# Editing a nanobody against SecB

The starting design is a 114-residue nanobody, modelled against the preprotein translocase subunit SecB from Bacteroidales. All structures and binding outcomes here come from computation, and none has been measured.

Target sequence: MEITLEKTIADKLDLRRVTNSSKKTLRKFNLRYEIRTIEGEPQRFVIYFKMDVYNTAAFKLKIEYAAIFKTSEDINMDFLTSHFTKINAPAIAYPYLRSYVSFICLNSGLEPAILPTINFIEFSKENFSEENN

Starting nanobody: QVQLVETGGGLVQPGGSLRLSCTASGFTGNILFMTWYRQAPGKQRELVAVIFGLDDRTNYTDSVRGRFTISRDNTKNMVYLQMNSLKPEDTAVYYCNVNGANSWGQGTQVTVSS

Predicted complex (target, then binder):
Amino acid sequence: MEITLEKTIADKLDLRRVTNSSKKTLRKFNLRYEIRTIEGEPQRFVIYFKMDVYNTAAFKLKIEYAAIFKTSEDINMDFLTSHFTKINAPAIAYPYLRSYVSFICLNSGLEPAILPTINFIEFSKENFSEENN
Amino acid sequence: QVQLVETGGGLVQPGGSLRLSCTASGFTGNILFMTWYRQAPGKQRELVAVIFGLDDRTNYTDSVRGRFTISRDNTKNMVYLQMNSLKPEDTAVYYCNVNGANSWGQGTQVTVSS
Repeated sequence: MEITLEKTIADKLDLRRVTNSSKKTLRKFNLRYEIRTIEGEPQRFVIYFKMDVYNTAAFKLKIEYAAIFKTSEDINMDFLTSHFTKINAPAIAYPYLRSYVSFICLNSGLEPAILPTINFIEFSKENFSEENN
Repeated sequence: QVQLVETGGGLVQPGGSLRLSCTASGFTGNILFMTWYRQAPGKQRELVAVIFGLDDRTNYTDSVRGRFTISRDNTKNMVYLQMNSLKPEDTAVYYCNVNGANSWGQGTQVTVSS
């Protein structure tokens, strides 16, 4: 089974400037993703990111960002619960989301948001141990 | 460490119904999917049903499609399996799981017999 990132879509974007006259700066970052399929498309799946970026002195950003993948074979339930969707696909797509957010902030007159690199192996294993094979 | 507790199993006649429940405690990460597996005597554990993310999208193995329904409540840490039109071949210990992790509860026994 091979996967290829085919397309990215900024499905929803809400960027708002924030005025905070006397509070200390708090930087907050929240990322989640979902595994979706497309009806009638047995060789495509979607990693759907939901991200919140908040800087109390500057802005609030909410984004929903779809990464559409093509597969070399038909998708079944075993594939959709595999490492291909949990780890590999989000790891391939996240740099595109990260660059997009930085671009949006820079072109909106904001400090460029430097989002963290993410280890999706560890991100998917939070609060679980992984058995070595 | 995640703790999984399955409940709701029992003895039921063919054609009957059961509702299984699972509580997943100690999990704080991104829930990608929650699943039900079953293991019949002398067989390997098999995937039965999956529910993805927070959007309630579901999928099922062919032998249970149309008879079983996976769902969850708003707490994100509870998953259910509504089992209708039960058959003797559904007899197994049922286990829930989060994110396909190698962490398992004791399961709950479902027995379908006259």

Residues are numbered sequentially along each chain, without an antibody numbering scheme. The nanobody sits across a target strand, R32 to R36, and the neighbouring helical residues M77, L80, T81 and K86. Its N30, L32, F33 and F52 line the strand, while its L47, V50 and N59 gather around target M77. To one side, nanobody V2 and T28 reach the target's C-terminal loop at F128 and N127, respectively.

Each design is made from the best one so far, called the parent, and compared with it.

## CDR2 and CDR1 along the target strand

The first edit is L to G at position 54, in CDR2, and it is predicted to boost binding. The leucine only grazes target R32 and E34, and the glycine keeps a faint contact with E34. Elsewhere, nanobody N30 loses touch with target F123. These contacts do not explain the gain, but glycine may let the loop turn more easily. This design becomes the parent.

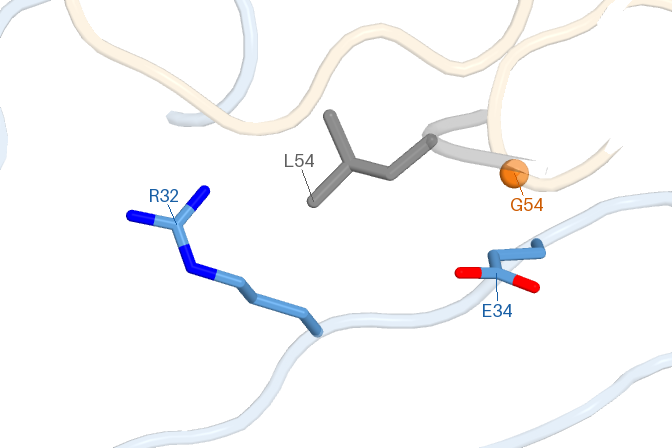
L to G at position 54, with the old side chain in gray, the new one in orange and target R32 and E34 in blue. In every panel, a dashed line is a polar contact in that particular model; the description keeps to bonds found in a majority of the models.

With D to I at position 55, the nanobody is far less likely to bind, by the model. The parent's aspartate only brushes target R36, yet without it the model cannot place the nanobody with confidence. A greasy, branched side chain may be a poor fit beside this charged stretch of strand.

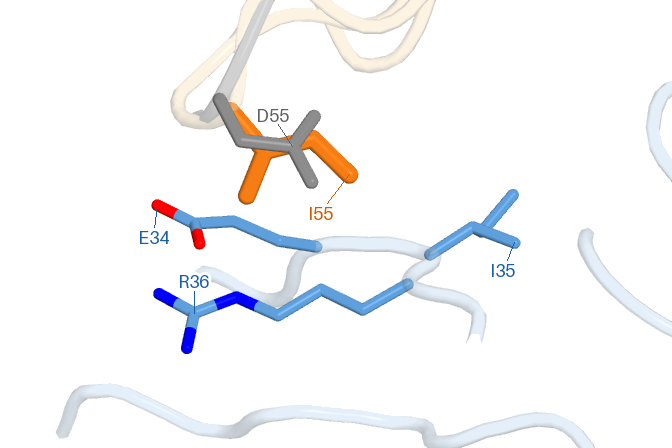
D to I at position 55, laid onto the parent's pose near target E34, I35 and R36.

F to Y at position 52 brings a large predicted loss. The phenylalanine rests against target I35 and L80, and the tyrosine version has no reliable placement. The only addition is a hydroxyl, which probably finds neither room nor a hydrogen-bond partner between these hydrophobic residues.

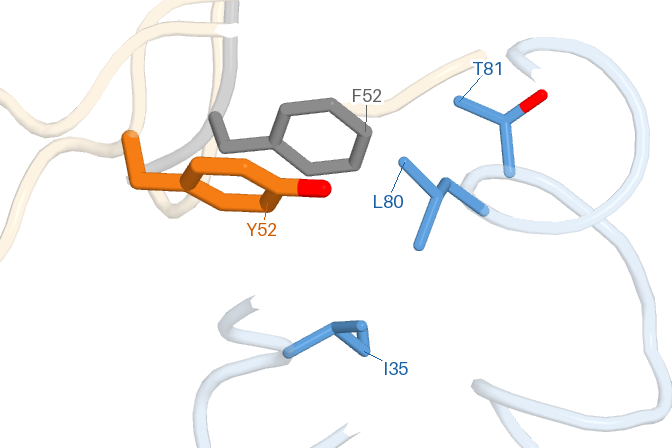
F to Y at position 52, beside target I35, L80 and T81.

In CDR1, G to Y at position 26 leaves predicted binding about the same. The glycine skims target E130, and the tyrosine makes no lasting contact, so its ring seems to have nothing to work with. The parent stays.

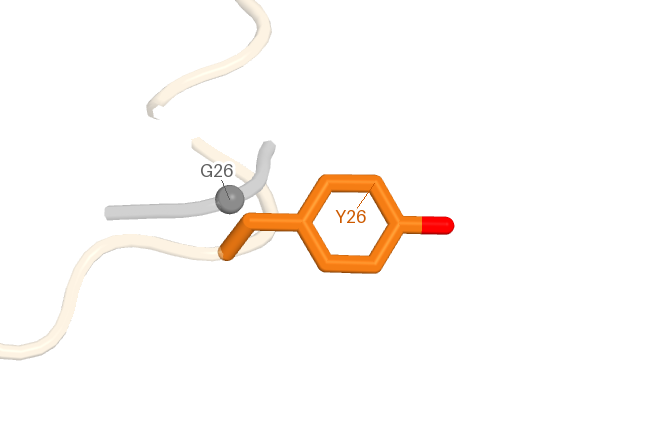
G to Y at position 26, with no target residue near enough to be drawn.

A design with D to W at position 55 underperforms badly in silico. As with isoleucine, the light touch on target R36 gives way to an uncertain pose. Both replacements are hydrophobic and uncharged, which suggests that the aspartate helps through its attraction to the arginine or by shaping the loop.

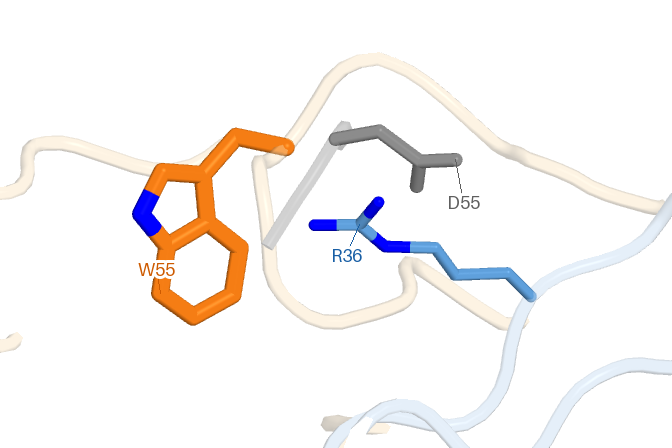
D to W at position 55, laid onto the parent's pose near target R36.

For L to I at position 32, the predicted effect is strongly negative. The leucine lies against target Y33 and K86, whereas the isoleucine design finds no convincing position. The two side chains are the same size, but isoleucine branches closer to the backbone, and that shape may fit less well here.

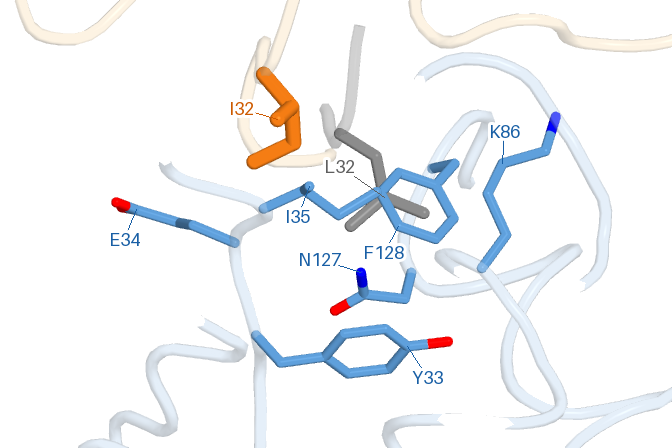
L to I at position 32, among target Y33, E34, I35, K86, N127 and F128.

## CDR1 and the target's C-terminal region

The next design combines F to V at position 27, N to M at position 30 and S to Y at position 103, and it outperforms the parent in silico. Valine keeps the phenylalanine's contact with target N127. The asparagine touches target R32 and hydrogen-bonds to the backbone of Y33. Methionine gives up that bond but settles against target R32, Y33 and F123, a suitable setting for a flexible, nonpolar chain. Its backbone also hydrogen-bonds to target N127, as does that of nanobody G29.

In CDR3, the tyrosine skims target S129, N132 and N133, where serine had no stable partner. Methionine makes the most visible difference, but no edit is tested alone, so the credit is shared. All three are carried forward.

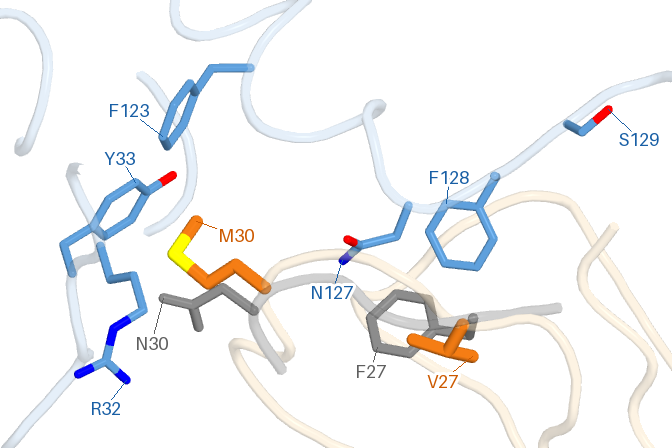
N to M at position 30 and F to V at position 27, with target R32, Y33, F123, N127, F128 and S129.

On this new parent, L to I at position 32 is predicted to diminish binding. Isoleucine keeps the contacts with target Y33 and K86 and adds I35, but the backbone hydrogen bond from nanobody G29 to target N127 disappears. The altered branching may nudge CDR1 out of place, costing more than the added contact returns.

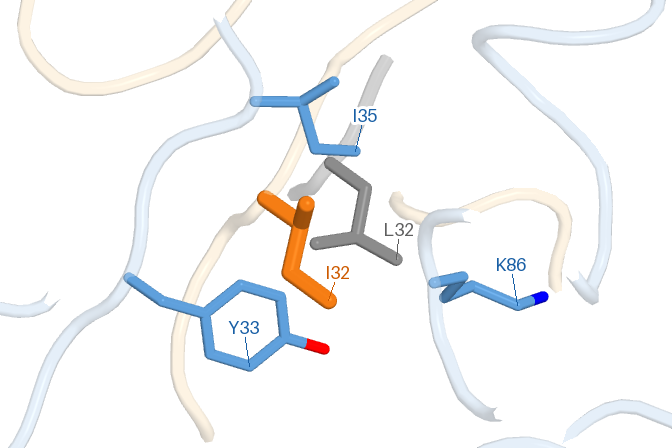
L to I at position 32, next to target Y33, I35 and K86.

## CDR2, CDR3 and CDR1 around the central patch

R to S at position 57, in CDR2, gives a predicted gain. The arginine lies along target R36 and T37 and hydrogen-bonds to T37, including its backbone, while the serine has no persistent contact. Lost contacts cannot explain an improvement, but removing a positive charge from beside target R36 may outweigh them. The serine design is now the parent.

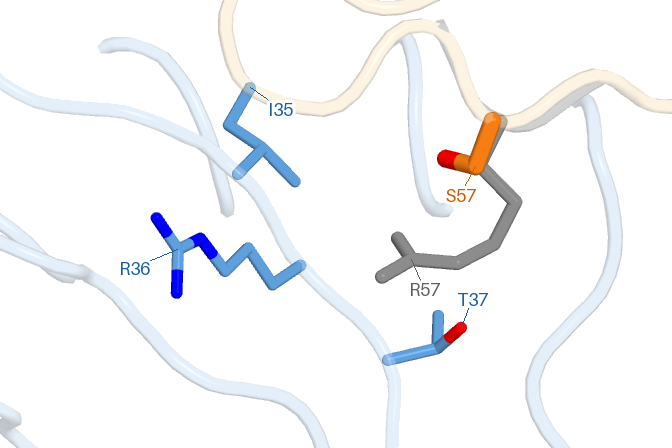
R to S at position 57, near target I35, R36 and T37.

G to D at position 100, in CDR3, is predicted to diminish binding sharply. The glycine is just within reach of target K86, so an acid might seem a natural partner, but the model no longer settles on a pose. The loop may need glycine's small size or flexibility, particularly as neighbouring nanobody N99 makes a backbone hydrogen bond to K86.

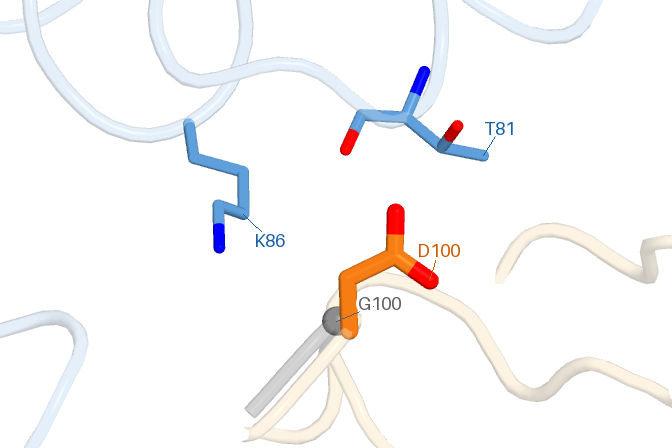
G to D at position 100, laid onto the parent's pose near target T81 and K86.

When L to I at position 32 is made in the current parent, the predicted effect is negative. Isoleucine again adds target I35 to Y33 and K86, and this time nanobody F33 loses its own contact with I35. Leucine is preferred in all three backgrounds, perhaps because its shape leaves the rest of CDR1 undisturbed.

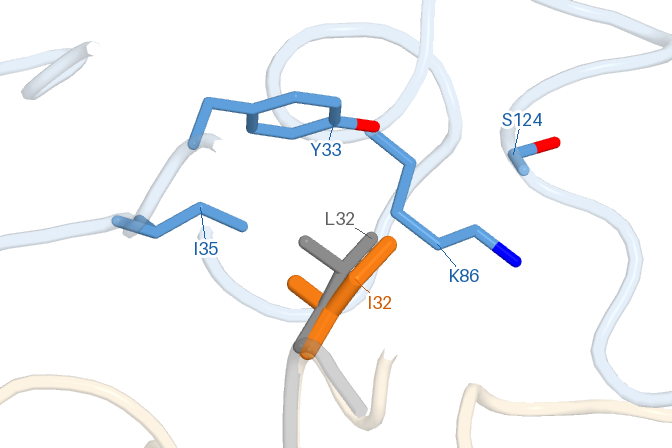
L to I at position 32, with target Y33, I35, K86 and S124.

The edit G to L at position 54 restores the starting residue and produces a large predicted loss. Glycine has only a glancing contact with target E34, and leucine has equally faint ones with E34 and K50. This agrees with the first design and points to loop shape or crowding as a likelier cause than direct contact.

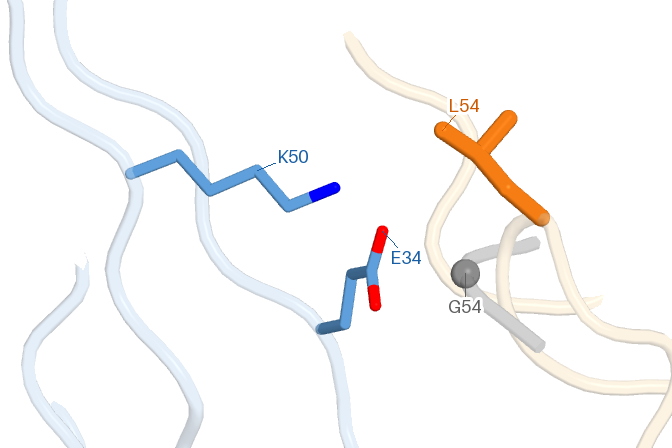
G to L at position 54, near target E34 and K50.

## The surface facing the strand and helices

A design with F to P at position 33, F to Y at position 52 and Y to Q at position 103 is much less likely to bind, by the model. In the parent, nanobody F33 bridges target I35, T81 and K86, F52 covers target I35 and L80, and Y103 by now has no consistent partner. The edited design cannot be placed reliably. Tyrosine at 52 was already costly alone, so the parts played by proline and glutamine remain unknown.

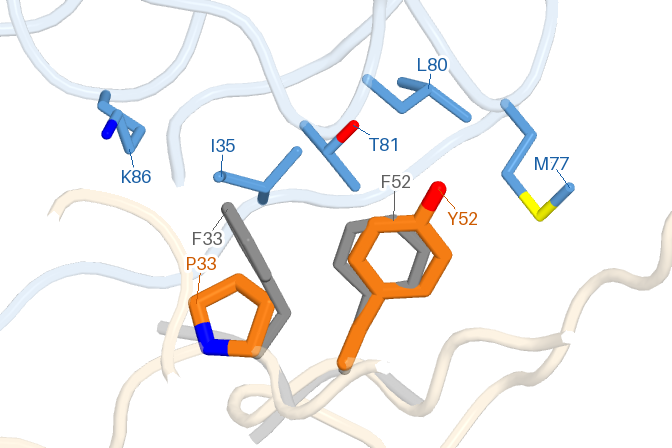
F to P at position 33 and F to Y at position 52, laid onto the parent's pose with target I35, M77, L80, T81 and K86.

F to S at position 33, made alone, underperforms by a wide margin in silico. The ring that spans target I35, T81 and K86 is gone, and no dependable pose remains. A small polar side chain probably leaves a gap between the target's strand and helical surface.

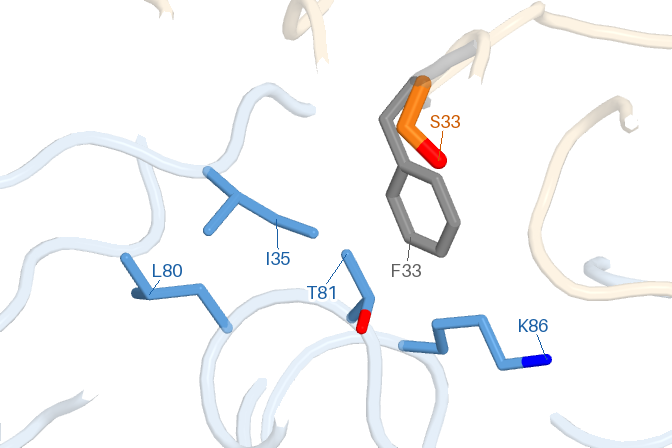
F to S at position 33, laid onto the parent's pose with target I35, L80, T81 and K86.

Together, T to K at position 28, L to N at position 32 and F to V at position 33 have a strongly negative predicted effect. The parent's T28 makes a backbone hydrogen bond to target N127, its L32 meets target Y33 and K86, and its F33 supplies the bridging ring. With all three replaced, the pose is unresolved. Reduced hydrophobic coverage is a plausible cause, though no single edit can be blamed.

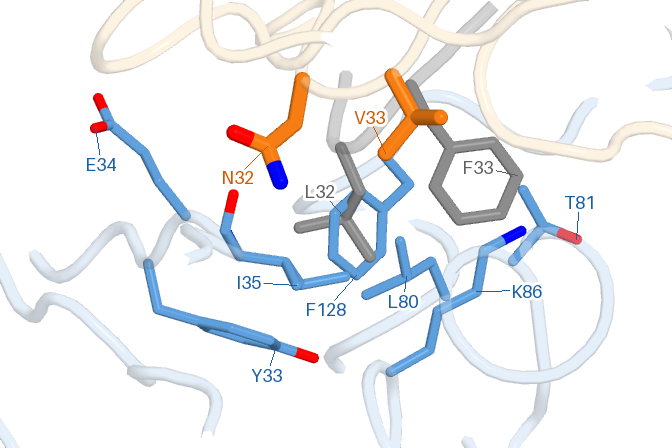
L to N at position 32 and F to V at position 33, among target Y33, E34, I35, L80, T81, K86 and F128.

N to D at position 59, in CDR2, makes the nanobody far less likely to bind, by the model. The asparagine leans on target M77, and the aspartate design has no trustworthy placement. Since the shapes are nearly identical, the likely problem is a negative charge beside nonpolar methionine, possibly made worse by target D78.

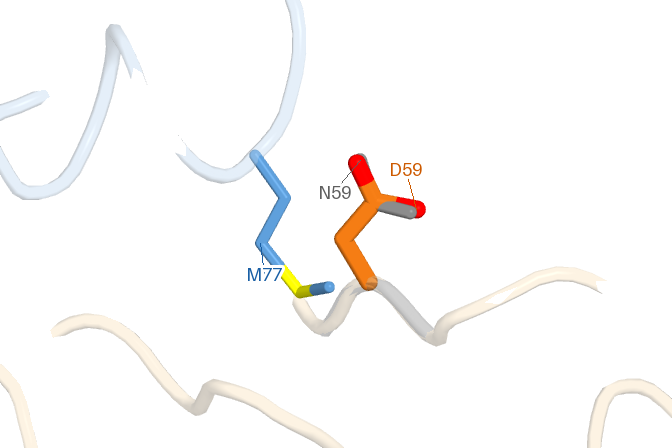
N to D at position 59, laid onto the parent's pose beside target M77.

Combining M to N at position 30, F to Y at position 52 and G to I at position 54 leads to a large predicted loss. In the parent, these positions contact target R32, Y33 and F123, cover I35 and L80, and graze E34, respectively. The new design has no clear pose. Tyrosine at 52 could account for this alone, so little is learned about the other edits.

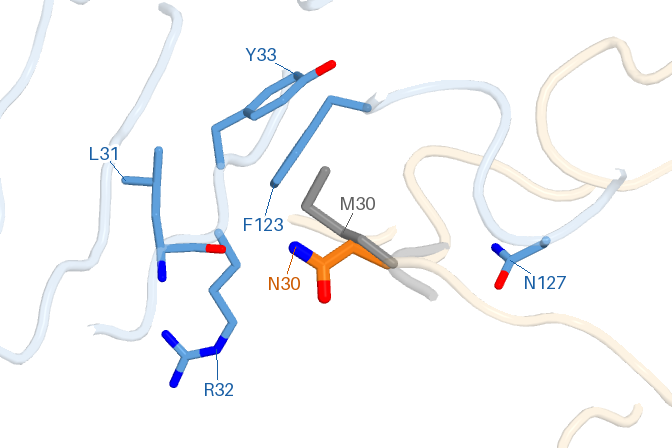
M to N at position 30, laid onto the parent's pose with target L31, R32, Y33, F123 and N127.

## The whole interface

The best design overall is the one made by R to S at position 57. It also carries F to V at 27, N to M at 30, L to G at 54 and S to Y at 103. It far outperforms the starting design in silico, although confidence in its predicted interface is only moderate.

Final nanobody: QVQLVETGGGLVQPGGSLRLSCTASGVTGMILFMTWYRQAPGKQRELVAVIFGGDDSTNYTDSVRGRFTISRDNTKNMVYLQMNSLKPEDTAVYYCNVNGANYWGQGTQVTVSS

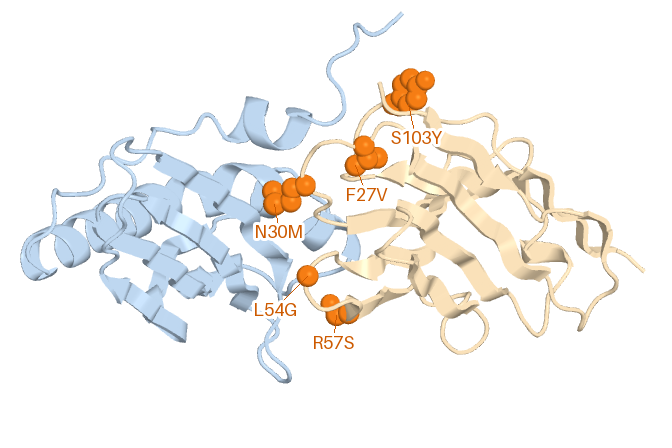
The final complex, with the target in pale blue, the nanobody in pale orange and the side chains that differ from the start as orange spheres.

## What this target wants

The predictions favor a hydrophobic centre, with nanobody F33 and F52 covering target I35, L80 and T81, and L32 against target Y33 and K86. They also favor neutral N59 at target M77, alongside the untested L47 and V50. Methionine at 30, reaching target R32, Y33 and F123, is favored as part of a group of edits. The modelled interface is completed by backbone hydrogen bonds from nanobody T28 and G29 to target N127 and from nanobody N99 to target K86, with nanobody V2, V98 and A101 around target F128.

At the edges, the predictions favor glycine at nanobody positions 54 and 100, aspartate at 55 and serine over arginine at 57. They argue against a hydroxyl on the ring at 52, a small polar residue at 33, isoleucine at 32, bulky hydrophobic residues at 54 or 55, and a negative charge at 59 or 100.